# Side-chain replacements in a minibinder against a DSBA-like protein

The target is a DSBA-like thioredoxin domain-containing protein from Gammaproteobacteria.

Target sequence: MVKVHYFYDPMCGWCYGATSLVEVLAAHPDIDITMHAGGMIERRPMNDSFKAMAREHDAHIAAMTGQVFSQAYKARLGSEQSIILDSLVTSQAVATMQQRYGLGIDMLKAVQHAHFYLALDVSVQKVLTEIANQLLPTSQNIELFSNAVDIKQHITQSHDLMNQWMVQGFPTFIIEHQGLEHRIEHNRYYNNTTMWQAHLDQIIHQIHERNVDAQIYNDID

Starting binder: GLKKVLQKILKQGLLFWKNPKMNEFFDIIDMLEEVIDKFENGELSEEEAEEKTQEIEKMFNEMFAQ

Backbone model:
């Protein structure tokens, strides 16, 4: 088991574009994902001028990743309708689902889908609670924001690691094993998950070869 | 013109994904939008709008040089 640190933000279009890469990581039998919310945006409305630029930027993300930004979402960007961005409440929902149920990746994907595809206001706790309830058995009806993760403390810890490891943006993937870490460059793999899988397998193989060599050396001691 | 500076800053700001710089980036965009609105409404002269835009651009450059 190797640990992969995933630095993310639910409001980041490139993180939404990385869904297929994250799915490969989450399905990998030798990878344990640790999620770090970056707290990119405190609750605020999206600027009207930025809406126009975001529509063009999202088209670029879609072209590079194959990810779908829905017509409903694009229509909101082209309208006078307010779009509220809130990295804290959305990350709190994701971190809480991870802590309680181990469903952090599933919750992130569902929040991203709600925002970028269903064009829902994910800054609203009731919306996030409904999303979370849909990920659980139909007999459950949870109080997502009761005793939720202290998201400001979580984000502070993320920033400490980002400073330590020179992480400057989202998404970022850092593989760690036995106190050694390095960045996994993901940009070239957005539209080729087969090569992404092979790249991850090669890194893990090299880590296992290093461990075998270290044990042989220590036994000779 | 004024809108050209706004477009330049919007393109540069999309390179910043660090917390908490997106909030500060949006504050800069709000200030530029206000200057443009006031110029178009006749509340600012062309010279006043240019001066305010240069101040805001300086603020953006100082904020994101870190």
């Amino acid at each position: 088991m190797v640990k992969v640190h995933y630095f993310y933000d639910p409001m980041c279009g490139w993180c939404y574009g990385a869904t297929s890469l994250v799915e490969v990581l989450a399905a990998h039998p030798d990878i344990d994902i640790t999620m770090h919310a970056g707290g990119m945006i405190e609750r605020r409305p999206m600027n009207d001028s930025f809406k126009a630029m975001a529509r063009e930027h999202d088209a670029h993300i879609a072209a590079m990743t194959g990810q779908v930004f829905s017509q409903a979402y694009k229509a909101r960007l082209g309208s006078e309708q307010s779009i509220i961005l809130d990295s804290l409440v959305t990350s709190q929902a994701v971190a809480t689902m991870q802590q309680r149920y181990g469903l952090g990746i599933d919750m992130l994907k569902a929040v991203q889908h709600a925002h970028f595809y269903l064009a829902l206001d994910v800054s609203v706790q009731k919306v996030l609670t409904e999303i979370a309830n849909q990920l659980l058995p139909t007999s459950q009806n949870i109080e997502l924001f009761s005793n939720a993760v202290d998201i400001k403390q979580h984000i502070t810890q993320s920033h400490d690691l980002m400073n330590q490891w020179m992480v400057q943006g989202f998404p970022t993937f850092i593989i760690e094993h036995q106190g050694l870490e390095h960045r996994i460059e993901h940009n070239r793999y957005y539209n080729n998950t087969t090569m992404w899988q092979a790249h991850l397998d090669q890194i893990i193989h090299q880590i296992h070869e290093r461990n075998v060599d270290a044990q042989i050396y220590n036994d000779i001691d | 013109g004024l809108k050209k500076v706004l477009q330049k800053i919007l393109k540069q700001g999309l390179l910043f994904w660090k917390n908490p710089k997106m909030n500060e980036f949006f504050d800069i965009i709000d200030m530029l939008e206000e200057v443009i609105d006031k110029f178009e409404n006749g509340e600012l002269s062309e010279e006043e709008a240019e001066e305010k835009t240069q101040e805001i651009e300086k603020m953006f450059n100082e904020m994101f040089a870190q």

All structures and changes in binding described here are predictions, not measurements.

## The binder's loop and the helices beside it

Trial 1 makes the binder replacements L14->I + N19->T, and the pair outperforms the starting design in silico. In helix 1, L14 lay against target F50, M53 and H57. I14 keeps only H57, while binder W17 gains target M53 and A54. In the loop, N19 grazed target M40, and T19 also brushes Q168, G169 and F170, as binder P20 reaches target M162. The gain may come from this resettling of neighbours. Both replacements are carried forward.

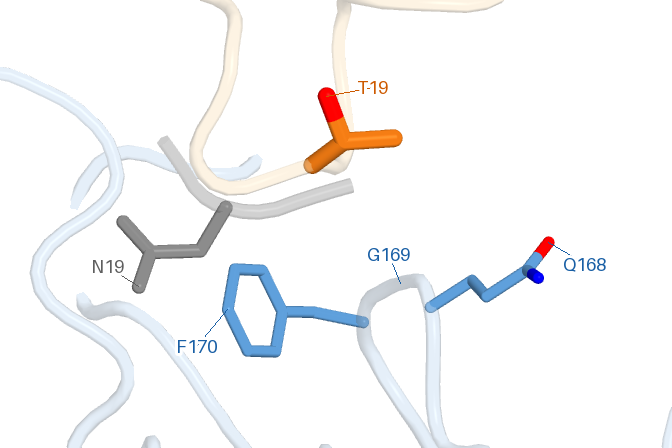
N19->T near target Q168, G169 and F170, with the old binder overlaid on the new pose, the old side chain in gray, the new one in orange and target residues in blue. Each close-up shows one of several predicted models, with close polar atoms joined by dashes; some don't hold up in repeat predictions, and the text doesn't count them.

Trial 2, L10->I + N23->H + D27->N + D30->K, underperforms the best design so far by a wide margin in silico. The variant cannot be placed reliably, so only the old contacts offer clues. Binder L10 touched target S49 and M53. On helix 2, N23 hydrogen-bonded to target R44, and D27 and D30 both formed salt bridges with it. Removing both acids and putting a lysine near that arginine plausibly turns attraction into repulsion.

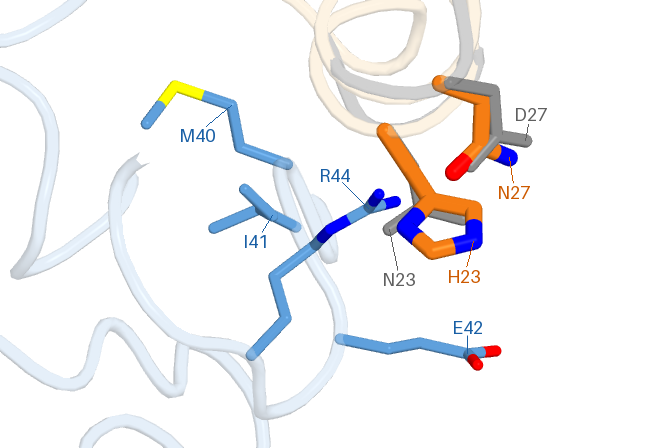
N23->H and D27->N, overlaid on the earlier design's pose, with target M40, I41, E42 and R44.

In trial 3, L6->V + M22->I + N23->D + D27->A also falls far behind in silico, and its position on the target is uncertain. Binder L6 met target S49, and M22 lay across target M40, I41 and F50, a greasy patch that a branched isoleucine may fit less well than flexible methionine. D23 adds an acid near target R44, but A27 cannot keep the existing salt bridge.

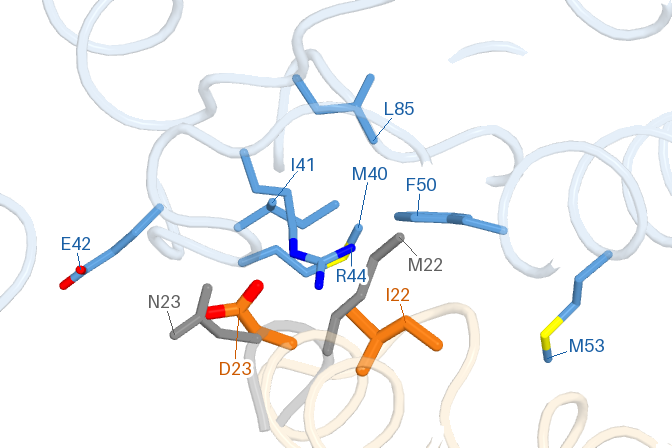
N23->D and M22->I with target M40, I41, E42, R44 and F50.

Trial 4 brings W17->Y + N23->S + I29->L + D30->E, which underperforms in silico. Binder Y17 keeps the tryptophan's contacts with target F50, M53, A54 and H57, adding I61 and a hydrogen bond to D58. Binder L29 trades target N47 for S49 and F50. However, S23 holds target R44 only through its own backbone, and E30 loses the salt bridge to R44 and the hydrogen bond to target N47. Keeping the charge seems insufficient at position 30, perhaps because the longer glutamate misplaces it.

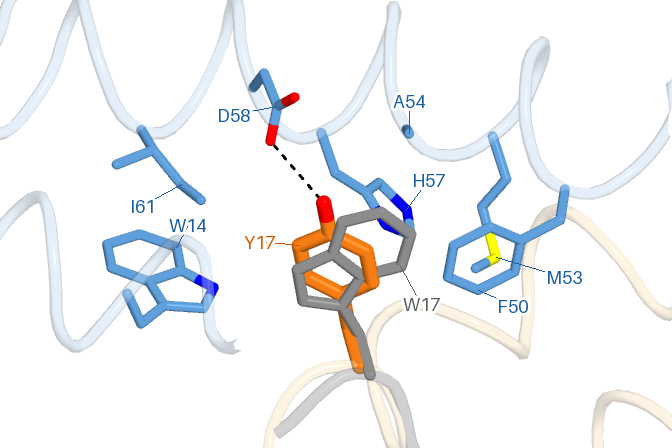
W17->Y among target F50, M53, A54, H57, D58 and I61.

With L10->Y + K18->M + I29->T + E33->Q, trial 5 underperforms heavily in silico. No dependable arrangement emerges. Binder K18 had rested against target W14, with a backbone hydrogen bond to target F170, while I29 touched target N47 and E33 hydrogen-bonded to target S49. The variant removes two charges, makes position 29 more polar and puts a bulky ring where L10 met target M53. Any of these could contribute.

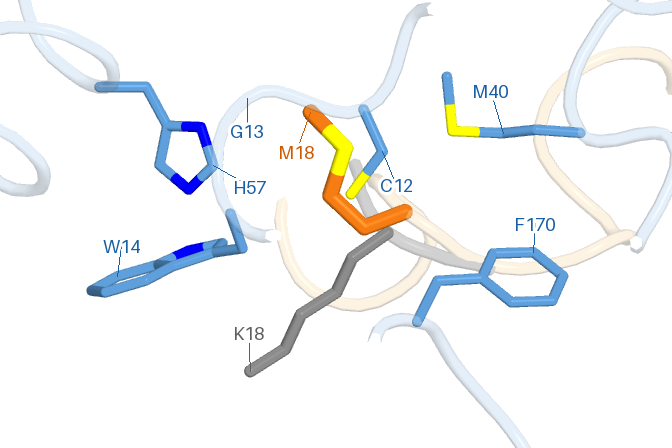
K18->M beside target C12, W14, M40 and F170.

## Around target R44 and F170

Trial 6 pairs T19->A + D27->N and underperforms the best design so far in silico. Binder A19, like the threonine, only skims target M40, Q168 and F170. The clearer change is at target R44, where N27 offers a neutral hydrogen bond in place of a salt bridge. Binder N23 also loses its hydrogen bonds to R44, and M22 slips off target F50. This suggests that the charge at position 27 helps seat the nearby part of helix 2.

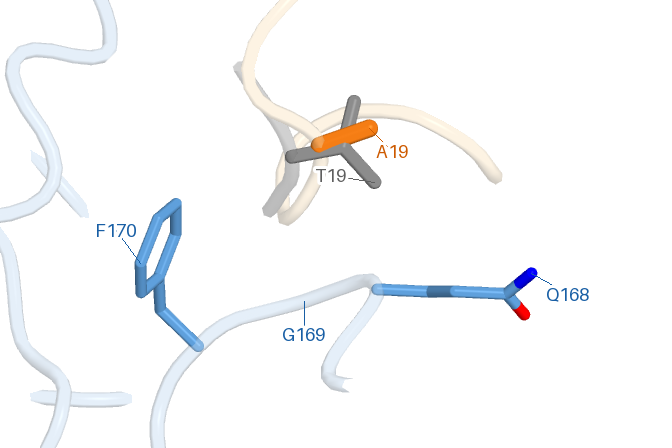
T19->A near target Q168, G169 and F170.

A large drop in silico follows I14->V + K18->R + T19->I + E33->M in trial 7. The complex is too uncertain to read new contacts from. Valine shortens the binder side chain that reached target H57, arginine brings a broader charged group toward target W14, and isoleucine removes the loop threonine's hydroxyl. Methionine cannot reproduce binder E33's hydrogen bonds to target S49. The cause remains unresolved.

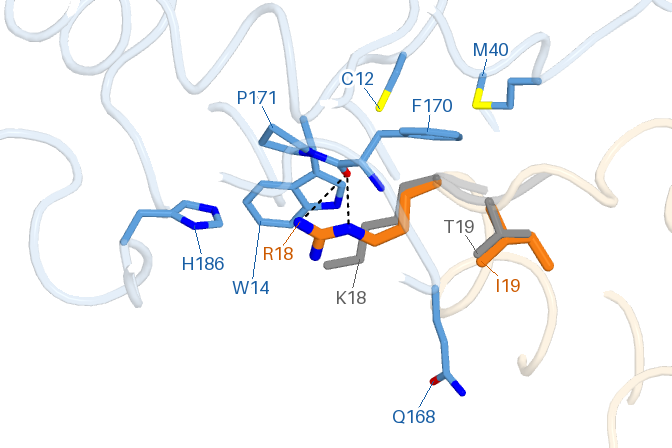
K18->R and T19->I with target C12, W14, M40, Q168 and F170.

Trial 8 changes only helix 1, with L6->I + L10->A, and underperforms in silico. Both binder leucines touched target S49, and L10 also covered target M53. The variant has no trustworthy placement, but alanine is probably too short to shield that hydrophobic methionine.

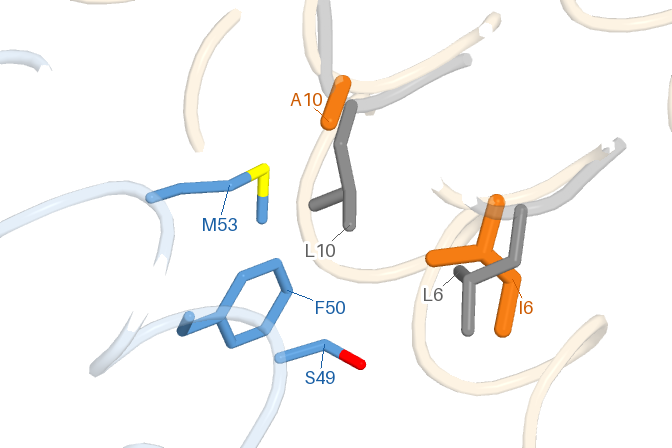
L10->A and L6->I facing target S49, F50 and M53.

In trial 9, L6->D + L10->P + I14->L + T19->V underperforms severely in silico, again without a clear binding geometry. Binder position 14 returns to its original leucine, and V19 resembles threonine in shape. The other two replacements are harsher. Aspartate puts a charge where leucine met target S49, and proline, which lacks a backbone NH, may distort helix 1 where it faces target M53.

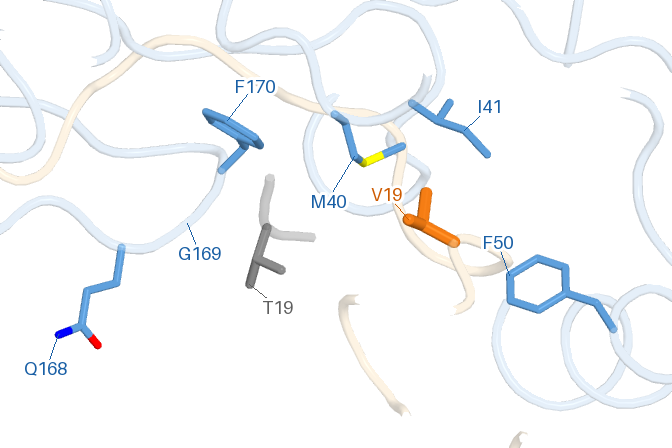
T19->V, overlaid on the earlier design's pose, near target M40, Q168, G169 and F170.

Trial 10, L6->T + W17->Y + T19->E + N23->F, lands far below the best design so far in silico. How it would dock is unclear. Binder position 6 becomes more polar, position 17 offers a smaller ring to target F50, M53, A54 and H57, and E19 brings a charge near nonpolar target M40 and F170. F23 has no side-chain hydrogen bond to give target R44, which may add to the loss.

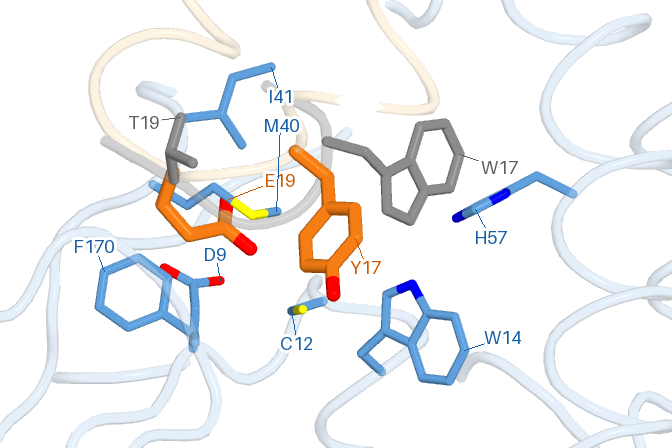
W17->Y and T19->E, overlaid on the earlier design's pose, with target C12, W14, M40, H57 and F170.

For trial 11, N23->I + F26->Y underperforms sharply in silico. The prediction settles on no reliable complex. Binder F26 had nestled among target I41, R44, M46, F50 and L85, a largely hydrophobic site where tyrosine's hydroxyl may lack room or a partner. Isoleucine at binder position 23 again removes a polar side chain beside target R44.

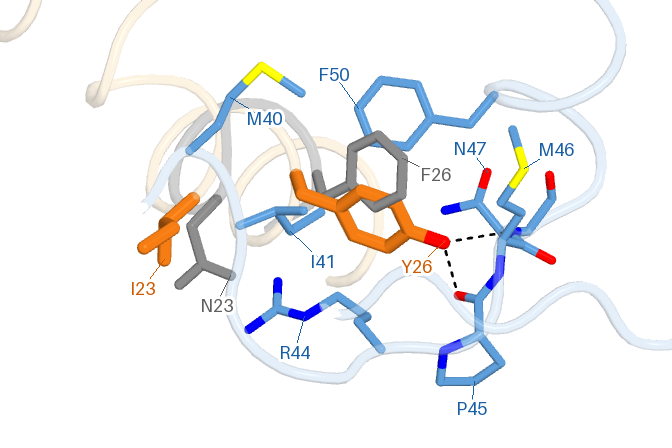
F26->Y and N23->I with target I41, R44, M46, N47 and F50.

Trial 12 combines L10->I + P20->L + N23->D + F26->L and outperforms the best design so far in silico. Binder D23 forms a third salt bridge with target R44, alongside D27 and D30, and hydrogen-bonds to the backbone of target E42. Binder L20 keeps proline's contacts with target M162 and F170 and adds H159. Unlike proline, it has a backbone NH, and its backbone now hydrogen-bonds to that of target Q168.

These gains seem to outweigh some losses: binder I10 retains only target M53, and L26 only target R44 and F50. I10 and D23 each appeared earlier in a variant that lacked D27, so a failed combination need not condemn all its parts. All four replacements are carried forward.

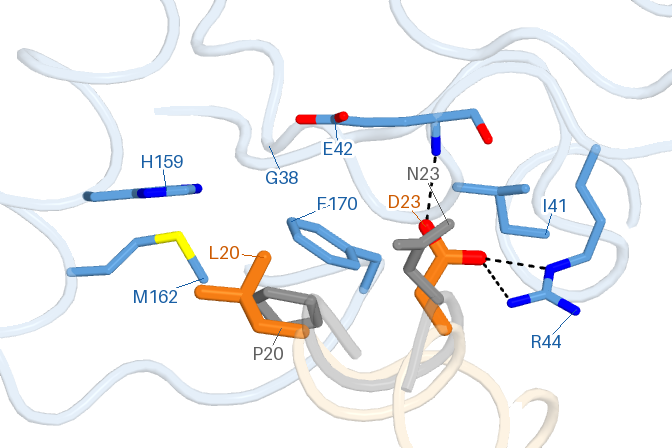
P20->L and N23->D with target I41, E42, R44, H159, M162 and F170.

Trial 13, L20->F + D23->E + D27->V + D30->Y, greatly underperforms this new best design in silico. Its placement is unresolved. Of the three binder aspartates around target R44, one is lengthened and two lose their charge, which probably dismantles the cluster. Phenylalanine also enlarges the loop residue facing target M162.

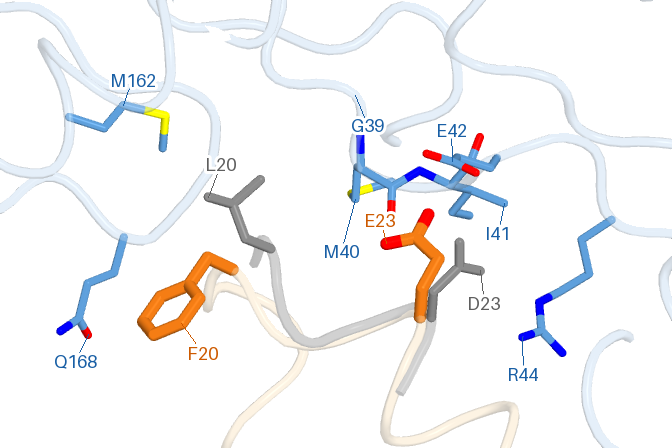
D23->E and L20->F, overlaid on the earlier design's pose, with target I41, E42, R44, M162 and Q168.

In trial 14, L20->F + L26->R likewise underperforms by a large margin in silico, leaving no credible docked model. The aspartates are intact, but binder R26 puts a positive charge where leucine touched target R44 and F50. The rigid F20 ring may also fit poorly among target H159, M162 and F170. The two effects cannot be separated.

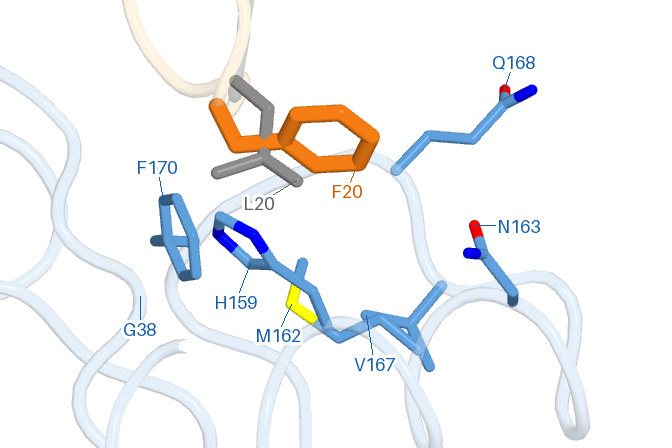
L20->F among target G38, H159, M162, Q168 and F170.

## The faces toward target H57, H60 and W14

Trial 15 introduces I14->Y + L15->P + E33->K + F64->L, which outperforms the best design so far in silico. Binder I14 had by now only a faint contact with target H57. Y14 lies against both H57 and H60 and hydrogen-bonds to H60, a plausible source of the gain, since tyrosine offers histidines a flat ring and a polar tip.

Binder K33 gives up the hydrogen bond to target S49, and L20 gains target G38 while losing its backbone bond to Q168. Binder positions 15 and 64 have no lasting contact with the target before or after, so contacts do not explain their role. All four replacements are kept.

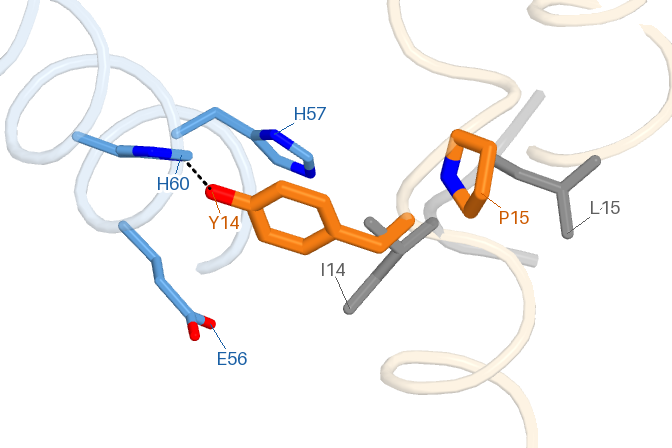
I14->Y and L15->P with target E56, H57 and H60.

With K18->Y + L20->Q + D23->W + I29->T, trial 16 underperforms markedly in silico. Binder Y18 spreads over target C12, G13, W14, M40 and I61 and hydrogen-bonds to D58, but loses the backbone bond to F170. Binder Q20 regains the backbone bond to target Q168 yet abandons G38, H159, M162 and F170. W23 keeps only target I41, T29 leaves target M53, and Y14 loses its hydrogen bond to target H60. One well-connected new ring apparently cannot offset so many losses.

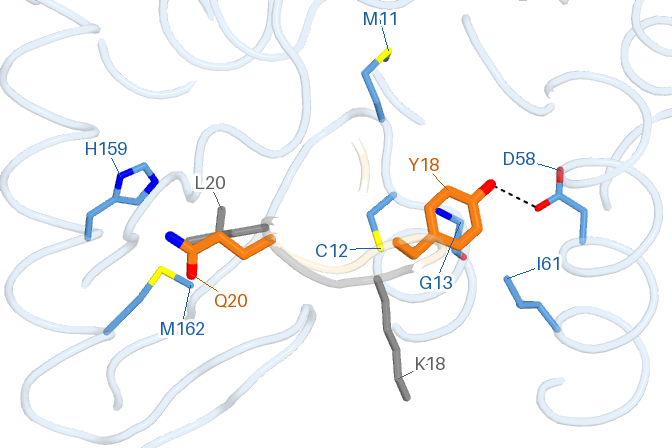
K18->Y and L20->Q with target C12, G13, D58, I61, H159 and M162.

Trial 17, Y14->F + I29->A, strongly underperforms the best design so far in silico. Without the hydroxyl, binder F14 lies against target E56 and H57 and no longer reaches H60. Binder A29 loses the isoleucine's contact with target M53. Both the missing hydrogen bond and the thinner hydrophobic cover may matter.

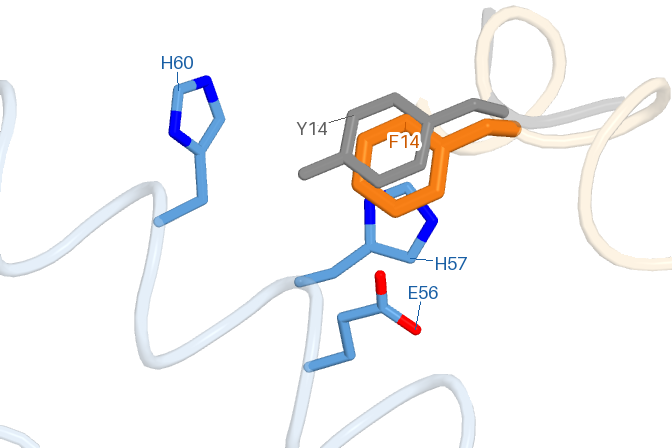
Y14->F beside target E56, H57 and H60.

## What the target asks of a binder

The overall best design comes from trial 15. It far outperforms the start in silico and has a confidently predicted interface. It carries L10->I + L14->Y + L15->P + N19->T + P20->L + N23->D + F26->L + E33->K + F64->L.

Final binder: GLKKVLQKIIKQGYPFWKTLKMDEFLDIIDMLKEVIDKFENGELSEEEAEEKTQEIEKMFNEMLAQ

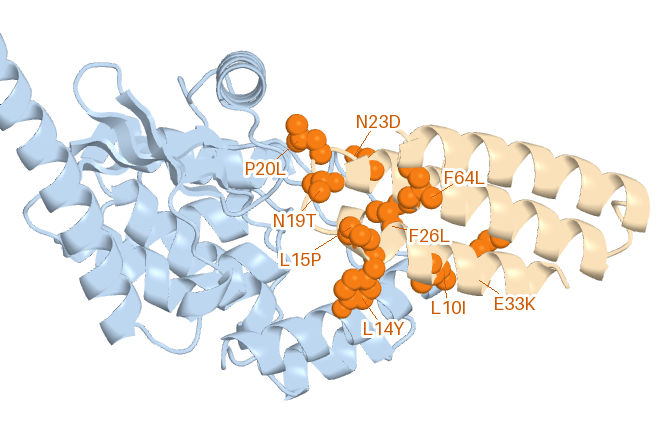
The whole final complex, with the target in pale blue, the binder in pale orange and side chains that differ from the start as orange spheres.

Every trial changes several residues, so preferences at individual positions are inferences. The predictions favor short acidic side chains at binder positions 23, 27 and 30, gathered around target R44. They favor hydrophobic cover for target I41, F50 and M53, shared among binder I10, W17, M22, F25, L26 and I29. Tyrosine at binder position 14 suits target H57 and H60. In the binder's loop, K18 rests on target W14 with its backbone bonded to F170, and leucine at position 20 fits against target H159, M162 and F170.

The predictions disfavor removing or lengthening the aspartates, adding positive charge near target R44, and shrinking binder positions 10 or 29 to alanine. Variants with phenylalanine or glutamine at position 20, or with a bulky nonpolar residue at 23, also fare poorly. The binder's hydrogen bonds to target S49, by contrast, appear dispensable.